# Nanobody variants against an IS630 family transposase

The target was an IS630 family transposase from the Terrabacteria group.

Target sequence: MEFFNLKTKQKVQIPDSELKKRRSVRTTSGGKRQERYAAIAVVHEGGKPLQLFKFINKETFDSLDVPETN

Starting nanobody, numbered sequentially along the chain: QVQLQESGGGLVQPGGSLRLSCAASGYTFGFDFMNWVRQAPGEGREWVSGILWDTNETYYADSVKGRFTIARDNVKNTLYLLMDSLKSDDTAVYYCARGDGGSIDLSEFDYWGQGTQVTVSS

Co-folded model of the target and the binder:
Amino acid sequence: MEFFNLKTKQKVQIPDSELKKRRSVRTTSGGKRQERYAAIAVVHEGGKPLQLFKFINKETFDSLDVPETN
Amino acid sequence: QVQLQESGGGLVQPGGSLRLSCAASGYTFGFDFMNWVRQAPGEGREWVSGILWDTNETYYADSVKGRFTIARDNVKNTLYLLMDSLKSDDTAVYYCARGDGGSIDLSEFDYWGQGTQVTVSS
């Protein structure tokens, strides 16, 4: 899966098997459900971990066989 | 629906300062990449700065680094752009926009404000 590294401003390819996934679900004051789904990758910049993320649809989220993170 | 509204633009002299605000209605910022994008007269849109809302990590275009500061106020649900040392080529309409992940590809931004005019006159 292709990610963008915001520190280097370069695209990076990460194998799907190395990803994690995250969801954010909440209800607005108007009673509407808001859902956001993302694939998460970790790279190392100068020896420090950097999280990269890409928003994905629910179908892609459900199909990814990777650990879910908080 | 997410609605973004910018404010705080105006006329300023070179070397001056402005603070832009972006308020959201119908949405509370959380797991989001929030951005400022500008468009000078007759030019395409240029990404200026972005912030990862939940981690408070900030990013800048080289043209504004060291002069502009992106910030967020989680309590007020408001995004800011503090602009210092303004130059005439900073004259543009400034937009608040929500990104589709950590990319600065503007075609992947899904919500945009109406813009606020910043004019730096010599």
């Amino acid at each position: 899966m292709e990610f963008f590294n915001l520190k280097t401003k370069q695209k990076v390819q990460i194998p799907d098997s190395e990803l994690k996934k995250r969801r954010s679900v909440r209800t607005t004051s108007g009673g509407k459900r808001q859902e956001r789904y993302a694939a998460i990758a970790v790279v190392h910049e100068g020896g420090k971990p950097l999280q990269l993320f890409k928003f994905i649809n629910k179908e892609t989220f459900d199909s990814l066989d990777v650990p879910e993170t908080n | 629906q997410v609605q973004l509204q910018e404010s705080g633009g105006g006329l300023v002299q070179p070397g001056g300062s402005l603070r832009l605000s972006c308020a959201a209605s119908g949405y509370t910022f959380g797991f989001d990449f929030m951005n400022w994008v500008r468009q000078a007269p007759g030019e395409g849109r240029e990404w200026v700065s972005g912030i990862l809302w939940d981690t408070n990590e900030t990013y800048y275009a080289d043209s504004v680094k060291g002069r502009f500061t992106i910030a967020r106020d989680n309590v007020k649900n408001t995004l800011y752009l503090l602009m210092d040392s303004l130059k005439s080529d900073d004259t543009a309409v400034y937009y608040c926009a929500r990104g589709d992940g950590g990319s600065i590809d503007l075609s992947e931004f899904d919500y945009w404000g109406q813009g606020t005019q910043v004019t730096v006159s010599s």

All structures and effects on binding were computed by a predictive model, and none was measured.

## 1. G102->S

Binder G102, in CDR3, formed a backbone-to-backbone hydrogen bond with target F53. Serine gave a predicted gain, and this mutant became the incumbent. S102 kept that bond, added another to the F53 backbone and packed against target L6 and F53. Its small hydroxyl side chain probably reinforced the backbone pairing without crowding it.

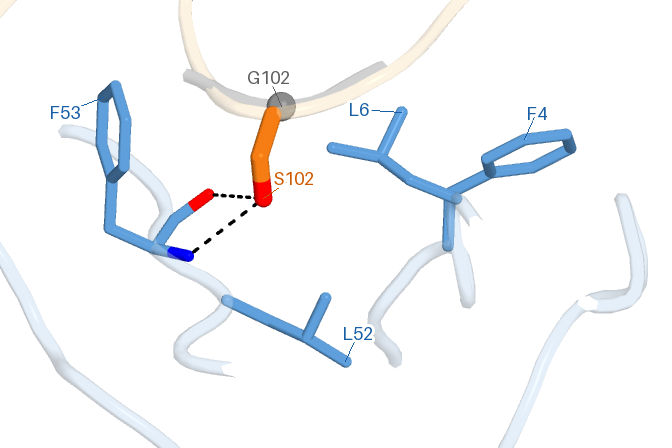
G102->S, with the old residue in gray, the new one in orange and target F4, L6, L52 and F53 in blue. Throughout, dashed lines are the polar contacts of just the one model drawn; the text goes by what most predictions agree on, which may be fewer bonds.

## 2. F31->S, G101->D and S102->G

Binder F31, in CDR1, lay against target R22, A38, I40 and F53. In CDR3, G101 grazed target F53, K54 and F55, while S102 held target L6 and F53. The combination brought a large predicted loss, and the nanobody could not be placed reliably. Removing an aromatic ring and the serine's contacts may have contributed, but no edit was isolated.

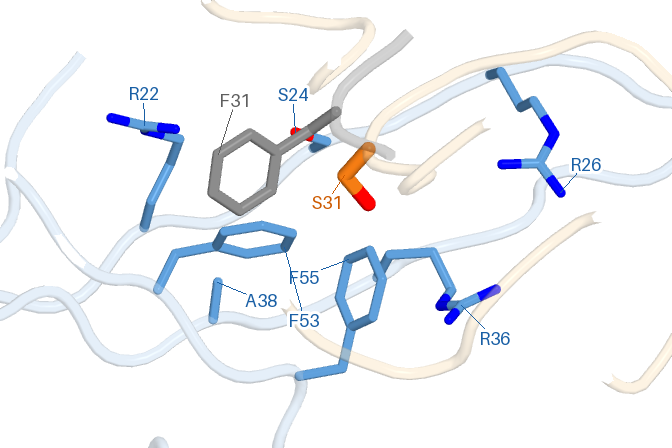
F31->S beside target R22, S24, R26, R36, A38, F53 and F55.

## 3. R98->Y

Binder R98, in CDR3, sat near target R36, another positive residue. Predicted binding was essentially unchanged with tyrosine, so the incumbent stayed. Y98 only brushed target R26, although binder Q1 and G26 gained hydrogen bonds to target S29. The charge repulsion may have cost little.

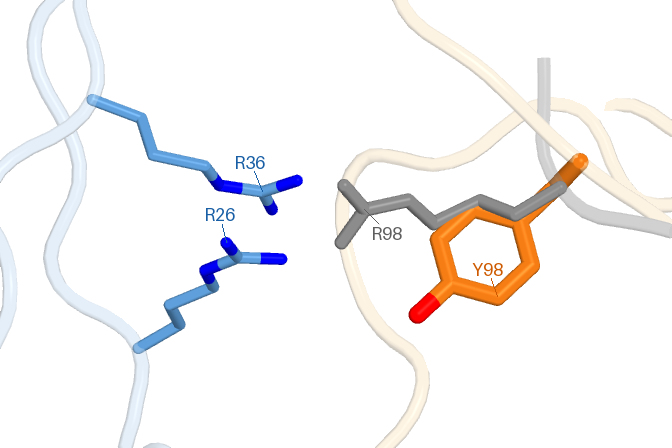
R98->Y near target R26 and R36.

## 4. Y27->N

Binder Y27, in CDR1, hydrogen-bonded to target R36. Asparagine made no clear difference to the prediction and was not kept. N27 rested against target R26 instead, which may have offset the missing bond.

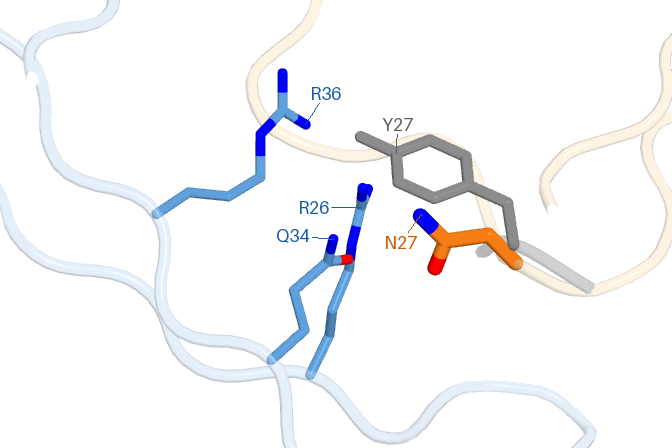
Y27->N with target R26, Q34 and R36.

## 5. F29->I and S103->T

Binder F29, in CDR1, made marginal contact with target R26, and S103, in CDR3, leaned on target F4. A predicted gain made this mutant the incumbent. I29 had no persistent target contact, T103 only skimmed target F4 and L6, and binder Y27 lost its hydrogen bond to target R36. These contacts did not explain the gain or show which edit produced it.

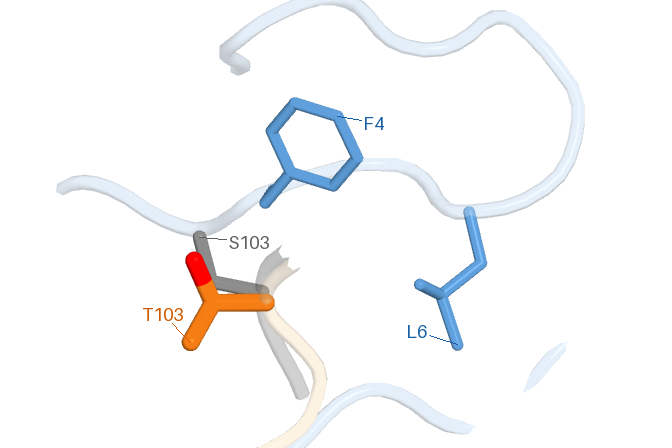
S103->T next to target F4 and L6.

## 6. S102->G

Binder S102 sat against target L6 and F53 and hydrogen-bonded to the F53 backbone. Returning it to glycine caused a large predicted loss, so serine stayed. G102 only grazed target F4, L6 and F53, without even the backbone pairing, and binder F31 slipped off target I40. Serine probably both supplied contacts and steadied a loop that glycine left more flexible.

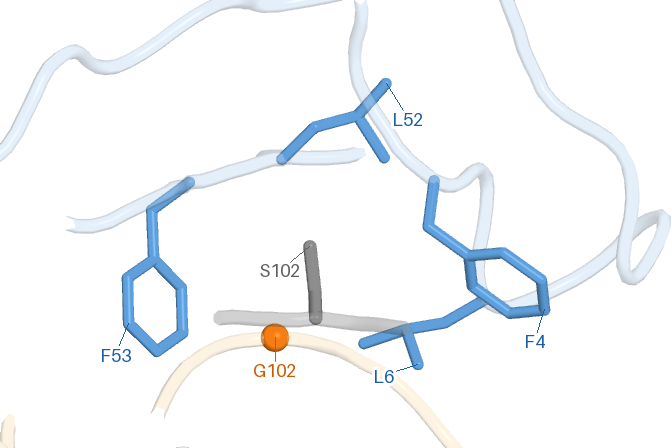
S102->G among target F4, L6, L52 and F53.

## 7. G30->D

Binder G30, in CDR1, lay just within reach of target R26. With aspartate the prediction stayed about level, and the incumbent was retained. D30 formed a salt bridge with target R26 and a hydrogen bond to target S24, while binder F31 left target I40. The cost of stripping water from the charged groups may have cancelled the benefit of pairing them.

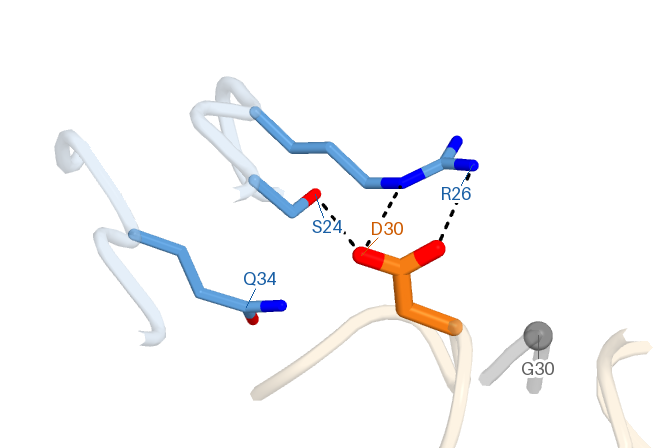
G30->D beside target S24, R26 and Q34.

## 8. G30->D, D54->R and D100->R

Binder G30 lightly touched target R26, D54 in CDR2 formed a salt bridge with target R22, and D100 in CDR3 rested on target F55. Together the edits produced a predicted gain, and all were carried forward.

D30 took over the salt bridge to target R22. R54 hydrogen-bonded to the backbone of target N70, despite lying near the positive R22. R100 paired backbones with target F55, a strand residue close to the F53 already held by binder S102. Extending this pairing may have helped, although the credit could not be assigned to one edit.

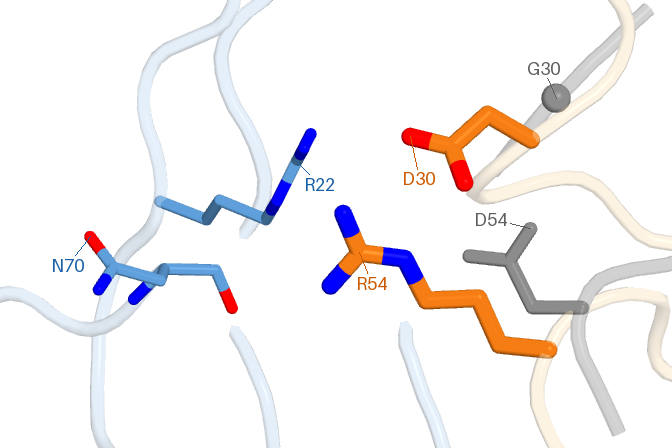
D54->R and G30->D with target R22 and N70.

## 9. F31->S and R54->D

Binder F31 covered target R22, A38, I40 and F53, while R54 reached the backbone of target N70. The result was a predicted loss, and neither edit was kept. S31 made only glancing contact with target R22, R36 and F53. D54 regained its salt bridge to target R22, and binder D30 switched to target R36. The restored charge pair apparently could not make up for losing the ring's packing and the N70 bond together.

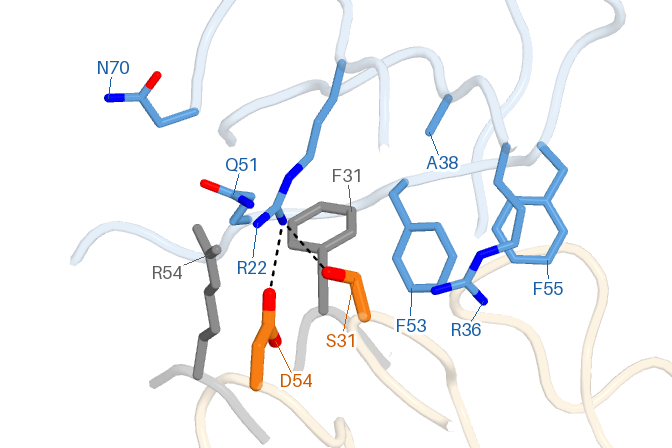
F31->S and R54->D with target R22, R36, A38, Q51, F53, F55 and N70.

## 10. G101->L

Binder G101 passed close to target F53, K54 and F55, scarcely touching them. Leucine led to a large predicted loss, leaving the incumbent in place. No reliable binding arrangement emerged. Glycine may have allowed a backbone shape or close approach that its neighbours needed to pair with the target strand.

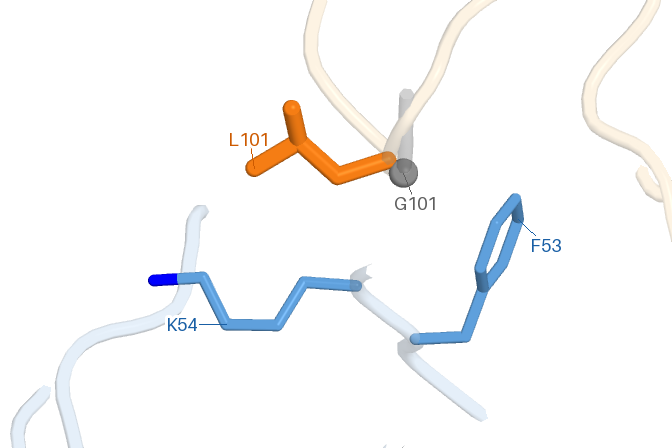
G101->L near target F53 and K54.

## 11. F33->V

Binder F33, in CDR1, spanned target L6 and F53. A large predicted loss followed the change to valine, which was dropped. V33 still met target F53 but no longer reached L6. Binder L52 also lost target L6, and S102 lost its packing against target F53. Valine is hydrophobic too, but it was probably too short to hold this cluster together.

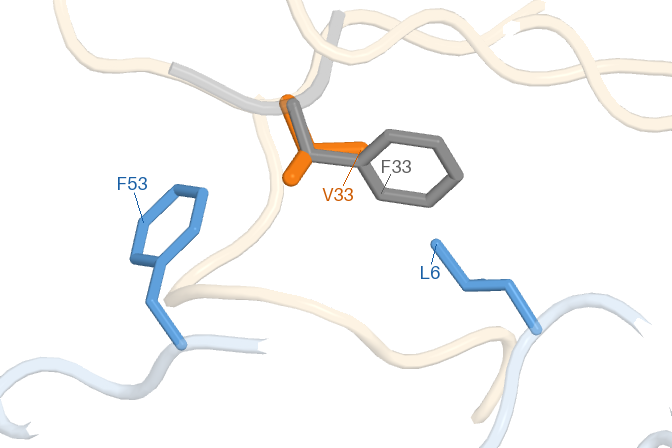
F33->V against target L6 and F53.

## 12. I29->F

Binder I29 had no lasting contact with the target. Restoring phenylalanine yielded a predicted gain and a new incumbent. F29 itself only brushed target R36, but binder Y27 now packed against and hydrogen-bonded to that arginine, and binder G26 gained a backbone hydrogen bond to target Q34. Some contacts disappeared, including the salt bridge from binder D30 to target R22.

The ring probably acted indirectly, by shaping CDR1. The result also hinted that S103->T had been the useful edit in mutant 5, though the surrounding sequence had since changed.

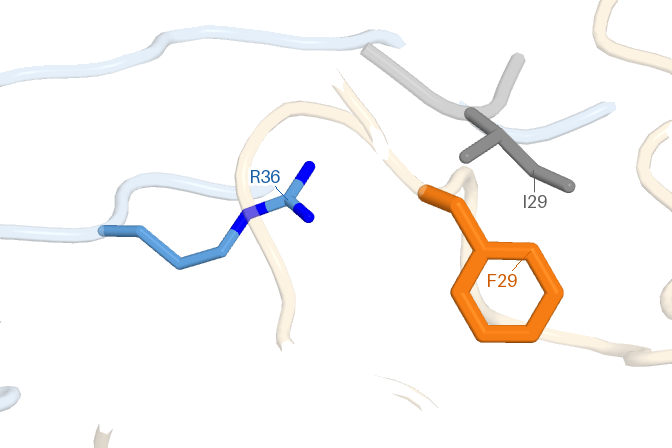
I29->F near target R36.

## 13. D30->Y and R54->Q

Binder D30 now hydrogen-bonded to target S24 and formed a salt bridge with target R26, while R54 lay along target R22 and bonded to the N70 backbone. This mutant showed a large predicted loss and was set aside. Y30 rested on target S24 and Q54 hydrogen-bonded to target R22, but binder G26 and T28 lost their backbone hydrogen bonds to the target. Giving up both the salt bridge and the N70 bond may have shifted CDR1.

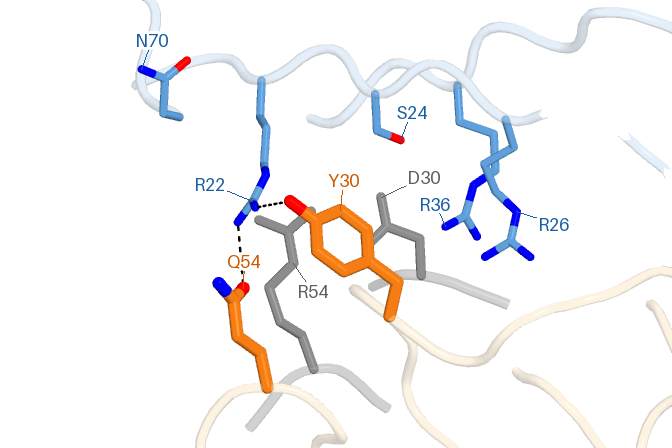
D30->Y and R54->Q with target R22, S24, R26, R36 and N70.

## 14. R54->S

Binder R54 touched target R22 and N70, close to the positive charges of target R22 and R26. Serine alone gave a predicted loss, so arginine remained. S54 hardly reached target R22 and Q51, and binder G26 lost its bond to target Q34. Arginine's long reach seemed to be worth more than relief from charge repulsion.

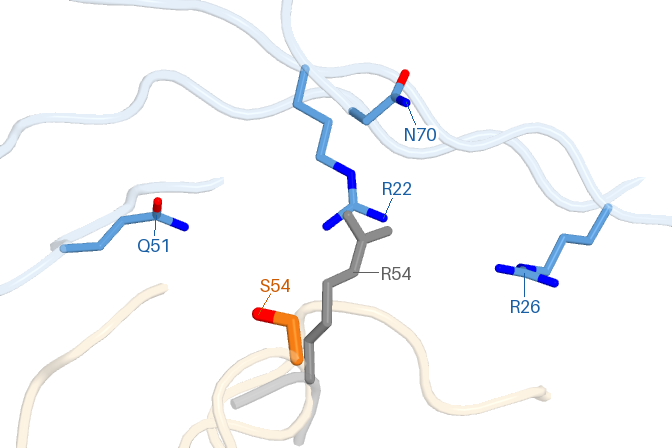
R54->S beside target R22, R26, Q51 and N70.

## 15. R54->Y

Tyrosine replaced the same binder arginine, which contacted target R22 and the N70 backbone. The outcome was a predicted loss, and the incumbent stood. Y54 settled against target Q51 and F53 instead, while binder G26 and T28 lost their backbone hydrogen bonds. Bulk alone apparently did not substitute for a long, flexible hydrogen-bond donor.

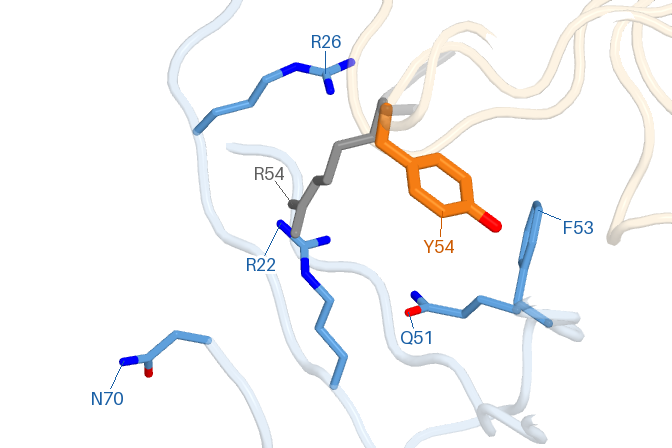
R54->Y among target R22, R26, Q51, F53 and N70.

## 16. D30->W, D32->S and S102->R

In CDR1, binder D30 and D32 formed salt bridges with target R26 and R36 respectively, and in CDR3, S102 held target L6 and F53. The edits caused a large predicted loss and were discarded. The model found no dependable placement for the nanobody. Removing acids from an arginine-rich surface and crowding the serine's site were both plausible causes.

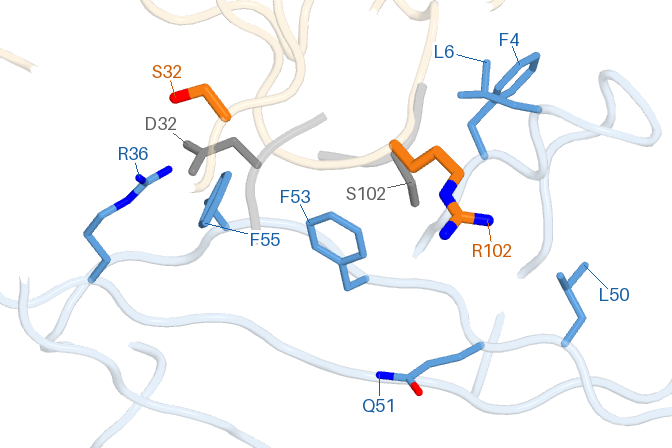
S102->R and D32->S with target F4, L6, R36, L50, Q51, F53 and F55.

## 17. G101->W

Binder G101 skimmed the target strand from F53 to F55. Tryptophan brought a predicted loss and was not adopted. W101 made new contacts with target E2, F3, F4 and K54, yet these did not pay for replacing glycine. Because the smaller leucine had fared worse, size alone was no explanation. Both may have constrained the loop, with tryptophan's packing partly compensating.

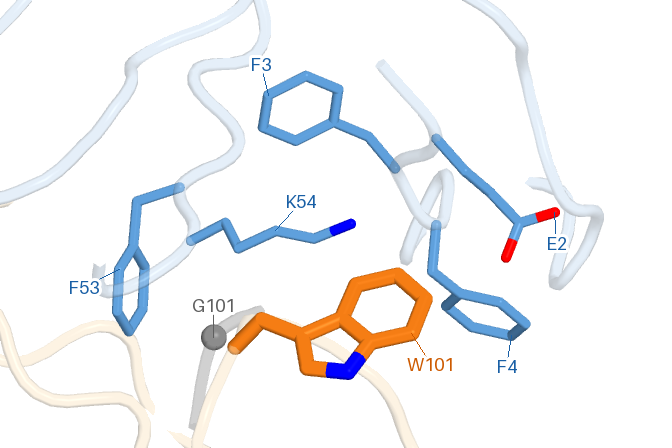
G101->W beside target E2, F3, F4, F53 and K54.

## 18. I104->V

Binder I104, in CDR3, pressed against target F4. Valine was roughly neutral in the prediction, and the incumbent kept isoleucine. V104 met the same ring, suggesting that either branched hydrophobic side chain was sufficient.

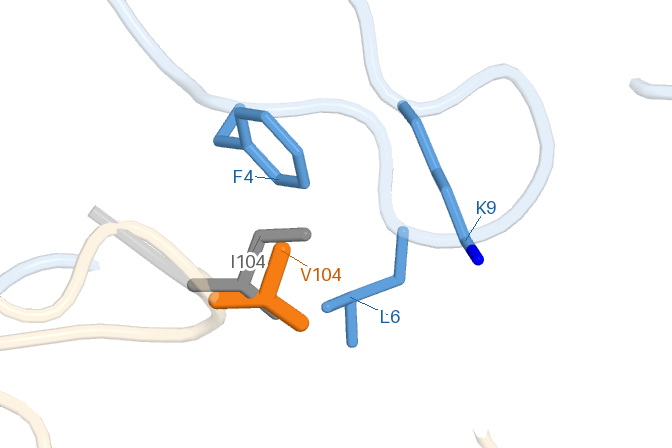
I104->V near target F4, L6 and K9.

## 19. D32->N, S102->T and I104->F

Binder D32 paired with target R36, S102 held target L6 and F53, and I104 touched target F4. A large predicted loss left the incumbent unchanged. T102 preserved the serine's hydrogen bonds, and F104 reached target F4, L6 and K9. However, N32 made no salt bridge, and the backbone bonds from binder G26 and T28 disappeared. Weaker CDR1 anchoring was a possible cause, but crowding in CDR3 could not be excluded.

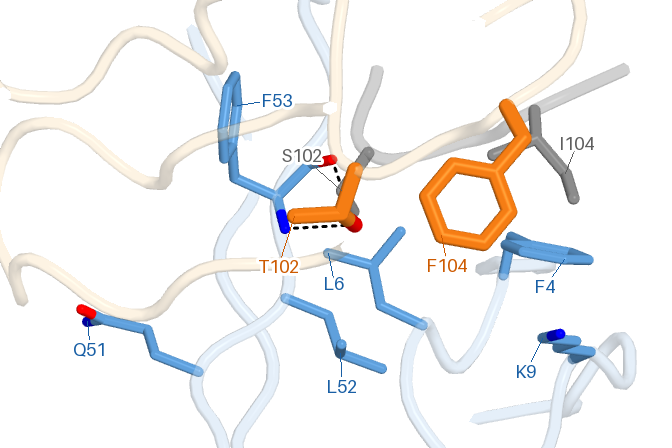
S102->T and I104->F with target F4, L6, K9, Q51, L52 and F53.

## The final design and what the predictions favored

Mutant 12 was the best overall, with a confidently modelled interface and a large predicted gain over the start. It carried G30->D, D54->R, D100->R, G102->S and S103->T.

Final sequence: QVQLQESGGGLVQPGGSLRLSCAASGYTFDFDFMNWVRQAPGEGREWVSGILWRTNETYYADSVKGRFTIARDNVKNTLYLLMDSLKSDDTAVYYCARGRGSTIDLSEFDYWGQGTQVTVSS

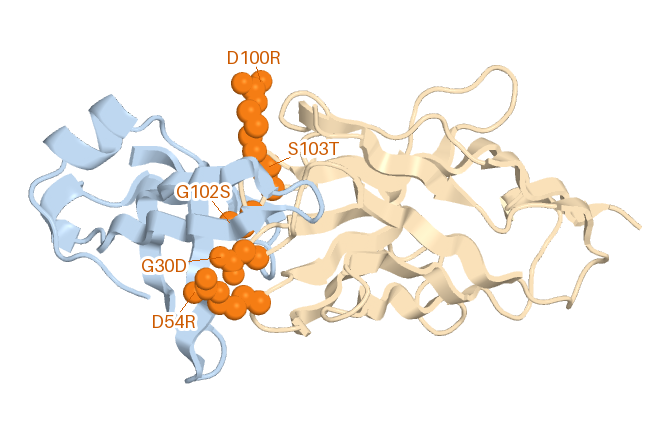
The final complex, with the target in pale blue, the binder in pale orange and side chains that differ from the start as orange spheres.

The predictions favored a binder that covered the hydrophobic surface formed by target F4, L6, F53 and F55. Aromatic rings at binder positions 31 and 33 did much of this, with the clearest evidence for F33. Binder L52 and Y59 added cover for target L6, and T103 and I104 met target F4, with valine serving about as well at 104. CDR3 paired with the target strand through the backbones of R100 and S102, and did best with glycine at 101 and a small hydroxyl side chain at 102.

On the target's arginine-rich patch, the favored binder placed the acids D30 and D32 against target R26 and R36, although D30 alone brought no gain and D32 was never edited alone. Phenylalanine at binder position 29 appeared to support the neighbouring CDR1 hydrogen bonds to target Q34 and R36. At binder position 54, an arginine reaching the backbone of target N70 was preferred despite the positive charges nearby.

The predictions argued against shrinking binder F31 or F33, putting bulk at 101, returning 102 to glycine, or replacing R54 merely to avoid like charges. Extra contacts did not reliably bring a predicted gain, especially when existing backbone hydrogen bonds were lost.